Scientist: The target is a lysozyme inhibitor LprI N-terminal domain-containing protein from Kangiella, possibly just one domain of it: MNLTKKAFIIIVLTLTAPLAAEANTDYELFIKKDLEKLVGTAQLYKEFKNSSCGELLDKDFPNLVKKIHTSLREIETEVKPQYPKVWQEVTAENSKMNKQAEKWISQRIEKLPSLSSNQDFGCGVIFGELLSFGYRFERDRVSLMINLRKASENQSESLVK

The starting minibinder, 93 residues long, is: MSEDLAENLREESKDRGLSGTEGVILYLAAKVLSEVYSDEEVRELVENESLSEILAKVRKLGKQGKISEASVSTAESLARRVNDDELVEFLLE

In silico complex, binder last:
Amino acid sequence: MNLTKKAFIIIVLTLTAPLAAEANTDYELFIKKDLEKLVGTAQLYKEFKNSSCGELLDKDFPNLVKKIHTSLREIETEVKPQYPKVWQEVTAENSKMNKQAEKWISQRIEKLPSLSSNQDFGCGVIFGELLSFGYRFERDRVSLMINLRKASENQSESLVK
Amino acid sequence: MSEDLAENLREESKDRGLSGTEGVILYLAAKVLSEVYSDEEVRELVENESLSEILAKVRKLGKQGKISEASVSTAESLARRVNDDELVEFLLE
Repeated sequence: MNLTKKAFIIIVLTLTAPLAAEANTDYELFIKKDLEKLVGTAQLYKEFKNSSCGELLDKDFPNLVKKIHTSLREIETEVKPQYPKVWQEVTAENSKMNKQAEKWISQRIEKLPSLSSNQDFGCGVIFGELLSFGYRFERDRVSLMINLRKASENQSESLVK
Repeated sequence: MSEDLAENLREESKDRGLSGTEGVILYLAAKVLSEVYSDEEVRELVENESLSEILAKVRKLGKQGKISEASVSTAESLARRVNDDELVEFLLE
């Protein structure tokens, strides 16, 4: 490589340094945070389904479980190939999100009235709380997909060098 | 909406004779009302008014533009007496 080509390469690298700094944004952390929100919400629904309140889902909300499961499979197919360690950490059975979801559900189920006629209403109130936590599920899923795309674009730019 | 109000709603089941679906609707209505009213005012409304009266109030606030866009969507779903599929679709958005 002659001196003229070395000088041009140095100038190009200097001019792209600010762009390279922006391209080095740690999307893995953003992806992990988005995934934790989605998995945590899904785990709350799973814990509720497995509780004494689970009959409410089967009777009155039969499509919810299907829709959540479909969304989680789609999320898995997008995240796991690119970030397998993040996926494994967040979805582990003993993860922080799974433990928090179990605790949240059990604490509220334990306080429900023991009479069956009153339990259905109380289960409904708990489920209303879950629905209002999950009202941003689709926005969190979109945020995750955007961050995955940006991370992929940054990796492609690095490989072109 | 405070945790104390949510706990009170969960325990109100002994006095209402309402279904699980009505429990969902009451909670969502109370959450919307909490944007305009204090927790104590919401508690009083829930204790003294029927579910139908509460839903009418939520719809009125939605028409008046006094609640957020997300809560307007919730108010409209509640006012239409949404079935489980429509409520799930609304809340998964």

Where do they meet?

Colleague: On a mostly helical site. The binder's first two helices lie against target F121, G124, V125 and their neighbours, while its sixth reaches target F61, L64, K67 and L131. All structures and binding effects here are computed rather than measured, and may be mistaken.

Scientist: Each round swaps a binder residue in the parent, the best design so far. What about G20F, in helix 2?

Colleague: The glycine only grazes target L56, D120, F121 and G124. The swap ranks about level and is not kept. The ring nestles among target F48, L56, L57, D60, F61, C123, G124 and F127, while binder D84 loses target F61. More contact does not guarantee a better prediction.

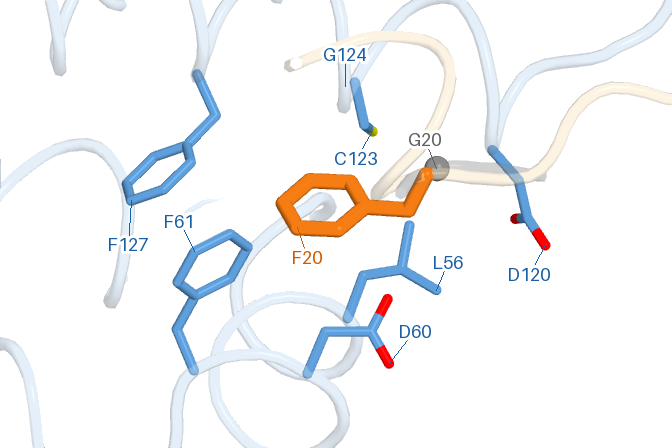
G20F near target L56, F61 and F127, with the old residue gray, the new one orange and target residues blue. The close-ups each come from a single predicted structure, whose polar contacts are dashed; a bond that most other predictions lack is treated as absent in the text.

Scientist: And S13Q, in helix 1?

Colleague: The serine rests against target N118 and F121 and hydrogen-bonds to the N118 backbone. The predicted effect is strongly negative. No reliable bound arrangement emerges; perhaps glutamine is too long for the space serine occupies.

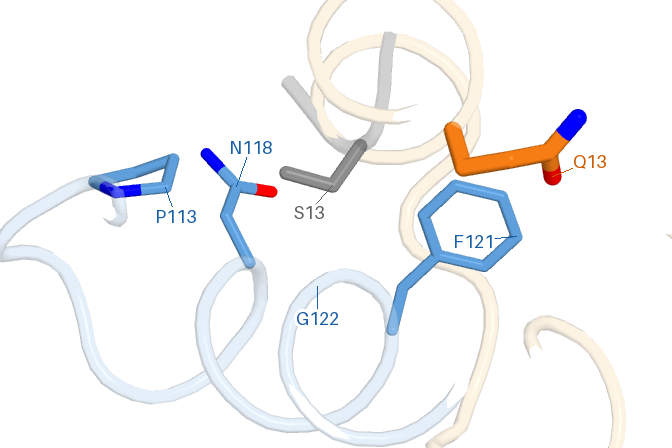
S13Q overlaid on the parent's pose, near target N118 and F121.

Scientist: What does D84L do in helix 6?

Colleague: The aspartate lies against target F61. This swap ranks better and becomes the parent. Leucine meets the same ring, probably a more suitable neighbour for a hydrocarbon than for a charge. Elsewhere, binder V88 gains target L131, binder V24 loses target F61, and binder T21 loses its hydrogen bond to target D60.

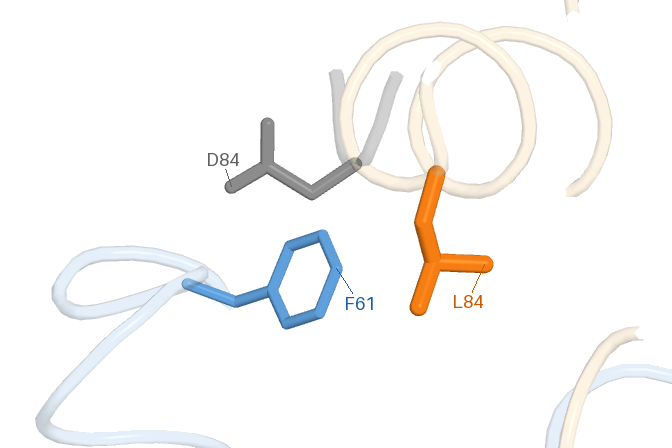
D84L beside target F61, with the earlier binder overlaid on the variant's pose.

Scientist: With L84 in place, how does S13Q fare?

Colleague: Serine still touches target N118 and F121, and replacing it ranks worse. Glutamine keeps F121 but gives up N118, hydrogen bond included, and the backbone bond between binder V24 and target G124 goes too. That suggests the longer side chain disturbs a close fit.

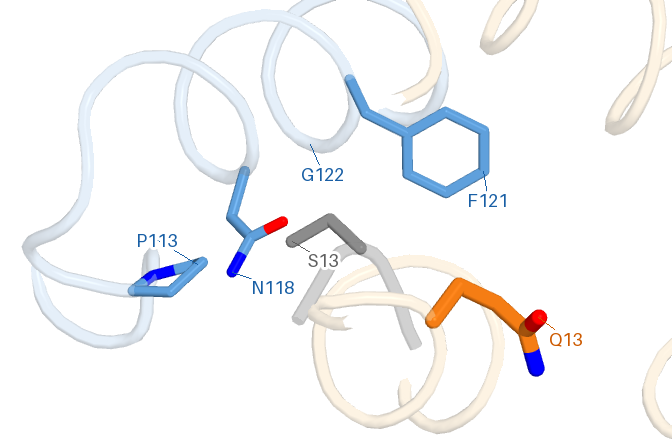
S13Q with target P113, N118, F121 and G122.

Scientist: What about L28S, in helix 2?

Colleague: Leucine just brushes target G128, L131 and S132. The predicted effect is negative. Serine makes no lasting target contact, although binder T21 regains its bond to target D60. The leucine may shield the interface from water or support its own helix.

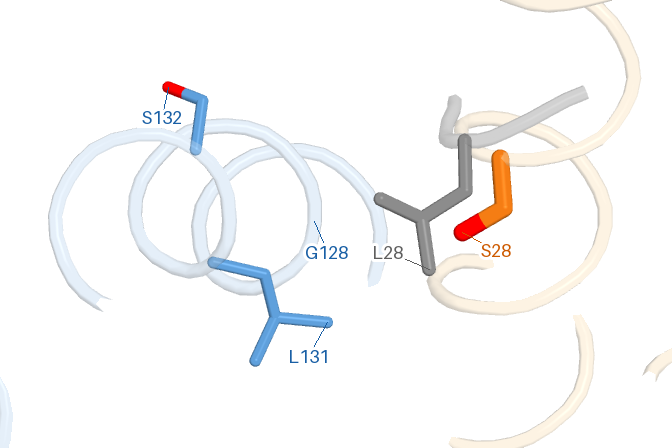
L28S near target G128, L131 and S132.

Scientist: Suppose position 20 takes a charge, with G20D?

Colleague: Glycine skims target L56, D120, F121 and G124. Aspartate ranks far worse, and its placement on the target is uncertain. An acid here would probably be partly buried and repelled by target D120.

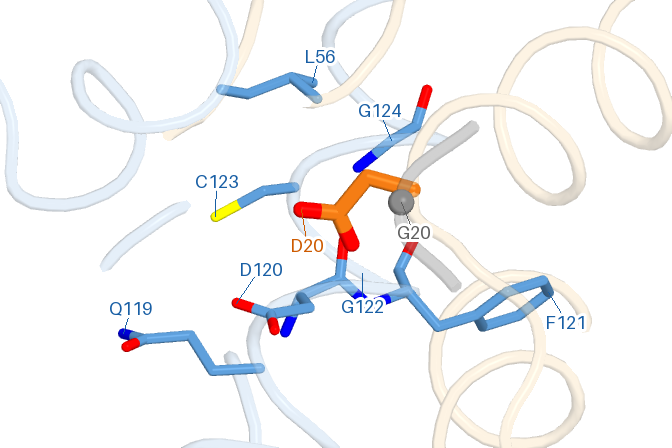
G20D overlaid on the parent's pose, near target L56, D120 and F121.

Scientist: And next door in the loop, S19E?

Colleague: That serine has only glancing contact with target D120 and F121. The round brings a large negative predicted effect, with no dependable docking. Repulsion from D120 is possible, as is a change in the loop's shape.

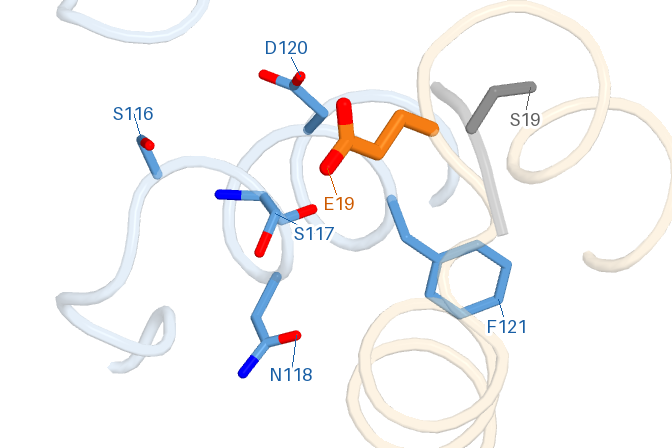
S19E overlaid on the parent's pose, near target N118, D120 and F121.

Scientist: How about an uncharged swap, G20T?

Colleague: Again, glycine lightly meets target L56, D120, F121 and G124. Threonine ranks far worse, leaving the binder without a convincing position. Size alone cannot explain this, since phenylalanine is tolerated. Perhaps threonine's branch crowds the backbone, whereas the ring reaches enough nonpolar surface to offset its bulk.

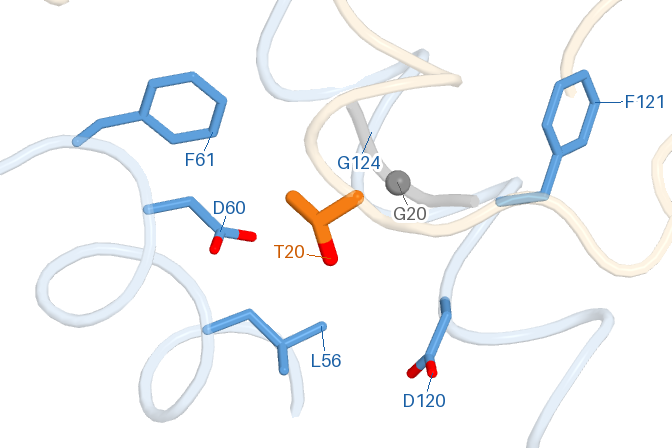
G20T among target L56, D120, F121 and G124.

Scientist: Back in helix 6, what happens with L91Y?

Colleague: Leucine leans on target L131. The predicted effect is roughly neutral, so the parent stays. Tyrosine keeps L131 and adds target S132 and Y135, with a backbone-to-backbone hydrogen bond to Y135. The contacts don't explain the lack of gain.

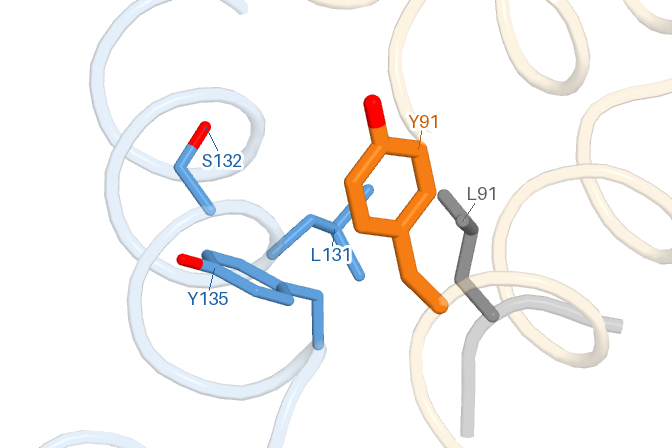
L91Y beside target L131, S132 and Y135.

Scientist: And L84M?

Colleague: Leucine sits against target F61. The two versions rank about equally, and leucine is retained. Methionine touches the same ring, so either nonpolar side chain seems to serve.

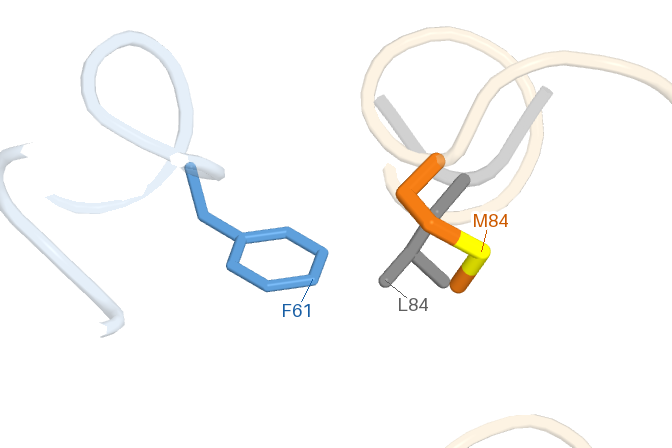
L84M beside target F61.

Scientist: What does V24W do in helix 2?

Colleague: Valine contacts target G124 and F127, and its backbone hydrogen-bonds to that of G124. Tryptophan ranks far worse, with no trustworthy bound structure. A target glycine lets helices approach closely, probably leaving too little room for so large a ring.

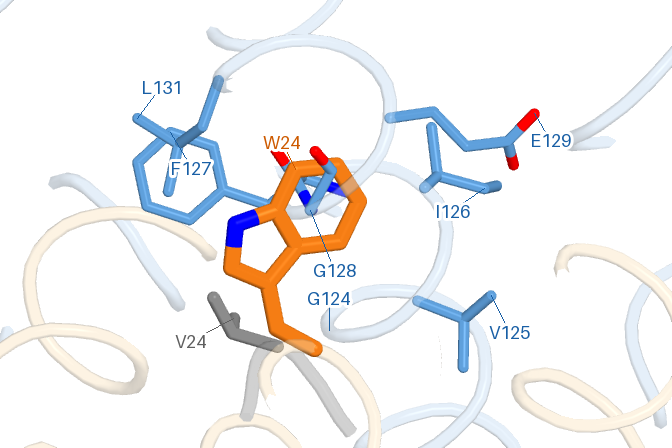
V24W overlaid on the parent's pose, near target G124, F127 and G128.

Scientist: What about R10I, in helix 1?

Colleague: Arginine lies along target R108, V125 and I126 and forms a salt bridge with target E129, with its charge near the like charge of R108. The predicted effect is strongly positive, and the parent now carries I10 and L84.

The binder shifts, setting isoleucine against target L112, L115, G122 and V125. Binder E7 and E11 gain target L115, binder K14 reaches target S116, and binder E3 no longer sits near the like-charged target E129. Nonpolar packing and reduced repulsion likely outweigh the lost salt bridge.

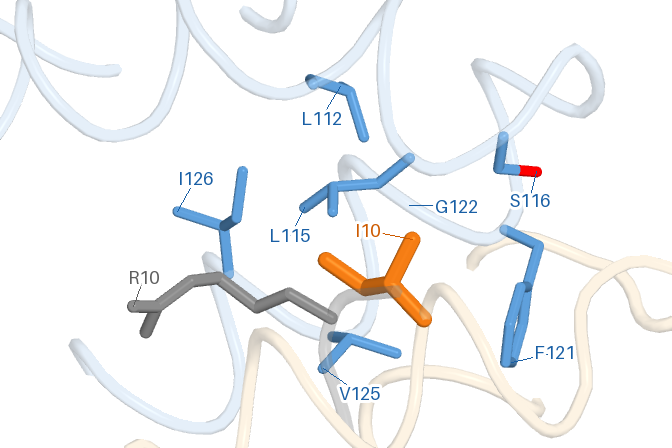
R10I among target L112, L115, G122 and V125.

Scientist: On that parent, how does S19T fare?

Colleague: Serine makes only faint contact with target D120 and F121. Threonine ranks far worse. The binder moves, leaving residue 19 grazing target Y135, and binder E11, V88 and L91 lose target L115, L64 and Y135, respectively. Since glutamate also does poorly, this loop may need serine's compact shape to lead into helix 2.

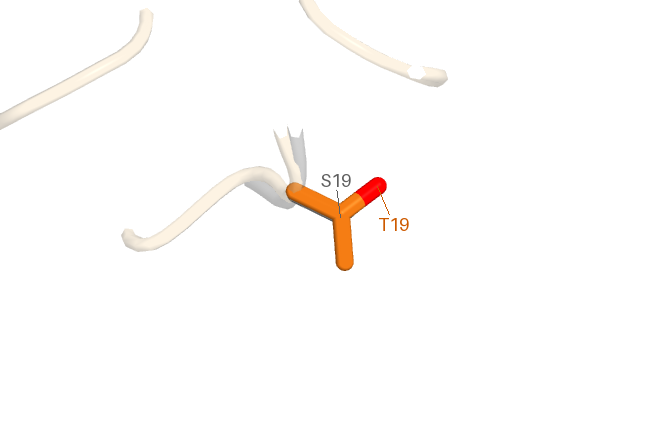
S19T, with the earlier binder overlaid on the variant's pose.

Scientist: And G20F in this background?

Colleague: The glycine's backbone now hydrogen-bonds to target D120. The ranking is essentially unchanged, so glycine stays. Phenylalanine trades that bond for contact with target L56, C123, G124 and F127, while binder V88 loses target L64. The gains and losses may cancel.

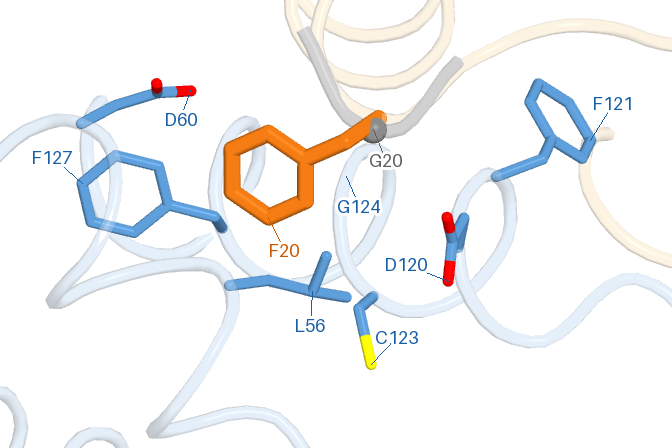
G20F near target L56, D120, C123 and F127.

Scientist: What about Y27E, in helix 2?

Colleague: Tyrosine covers target V125, G128 and E129. The predicted effect is sharply negative, and the complex has no well-defined arrangement. Glutamate removes a broad ring and would put an acid beside E129; both probably contribute.

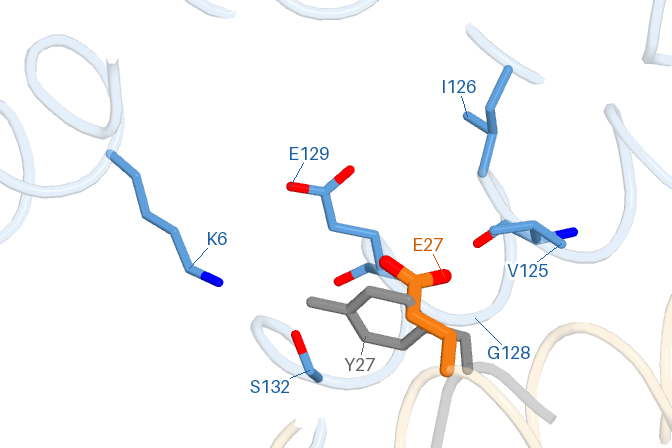
Y27E overlaid on the parent's pose, near target V125, G128 and E129.

Scientist: And its neighbour, with L26Y?

Colleague: Leucine presses against target F121. This variant ranks far worse and cannot be placed reliably. Tyrosine's rigid ring and hydroxyl may fit poorly between F121 and the binder's own core.

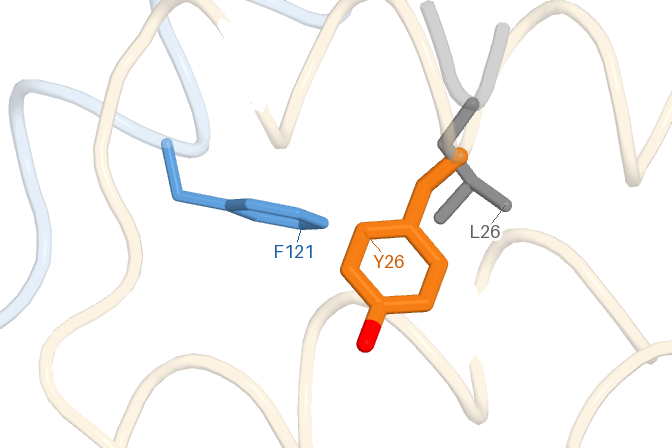
L26Y beside target F121.

Scientist: What does S13Y do?

Colleague: In this parent, serine touches just target F121. Tyrosine has a strongly negative predicted effect, with no credible docking. Together with both glutamine rounds, that points to limited room at position 13.

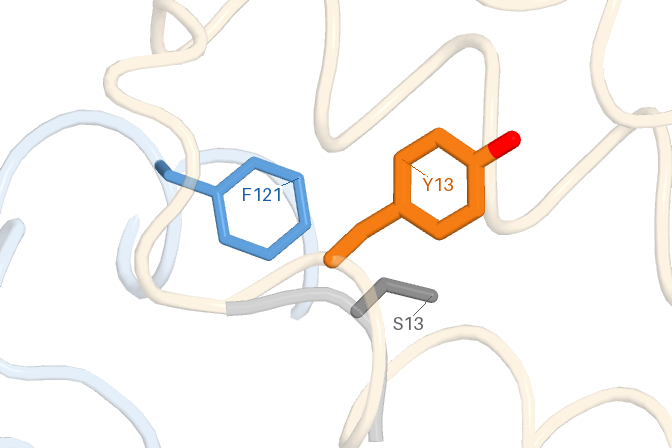
S13Y beside target F121.

Scientist: Which design comes out best overall?

Colleague: The one carrying D84L and R10I. It ranks far better than the start, and its interface is predicted with confidence: MSEDLAENLIEESKDRGLSGTEGVILYLAAKVLSEVYSDEEVRELVENESLSEILAKVRKLGKQGKISEASVSTAESLARRVNLDELVEFLLE

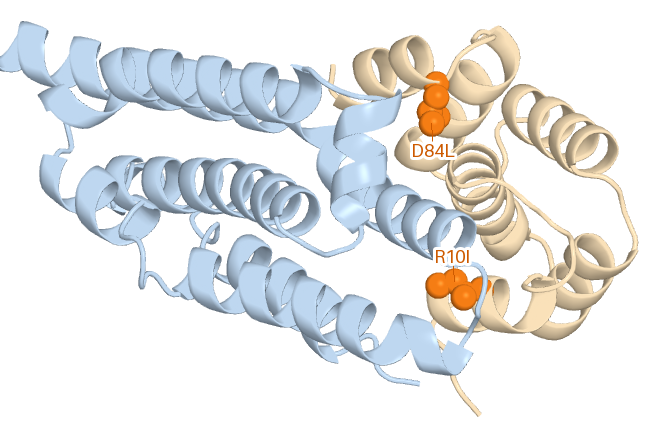
The final complex, with the target pale blue, the binder pale orange and binder I10 and L84 as orange spheres.

Scientist: So what does this target want from a binder?

Colleague: The predictions favor nonpolar side chains at two binder positions: isoleucine at 10, facing target L112, L115 and V125, and leucine or methionine at 84, facing target F61. They also favor keeping compact V24 against target G124, aromatic Y27 over target G128, L26 and small S13 around target F121, and even the lightly touching S19 and L28.

Binder V88 and L92 cover target L64, and binder E7 and E89 form salt bridges with target K111 and K67, though no swap tests these.

The predictions argue against extra bulk at binder 13, 24 and 26, acids at 19, 20 and 27, and threonine at 19 or 20. Phenylalanine at 20 and tyrosine at 91 are tolerated, but their added contacts bring no clear predicted gain.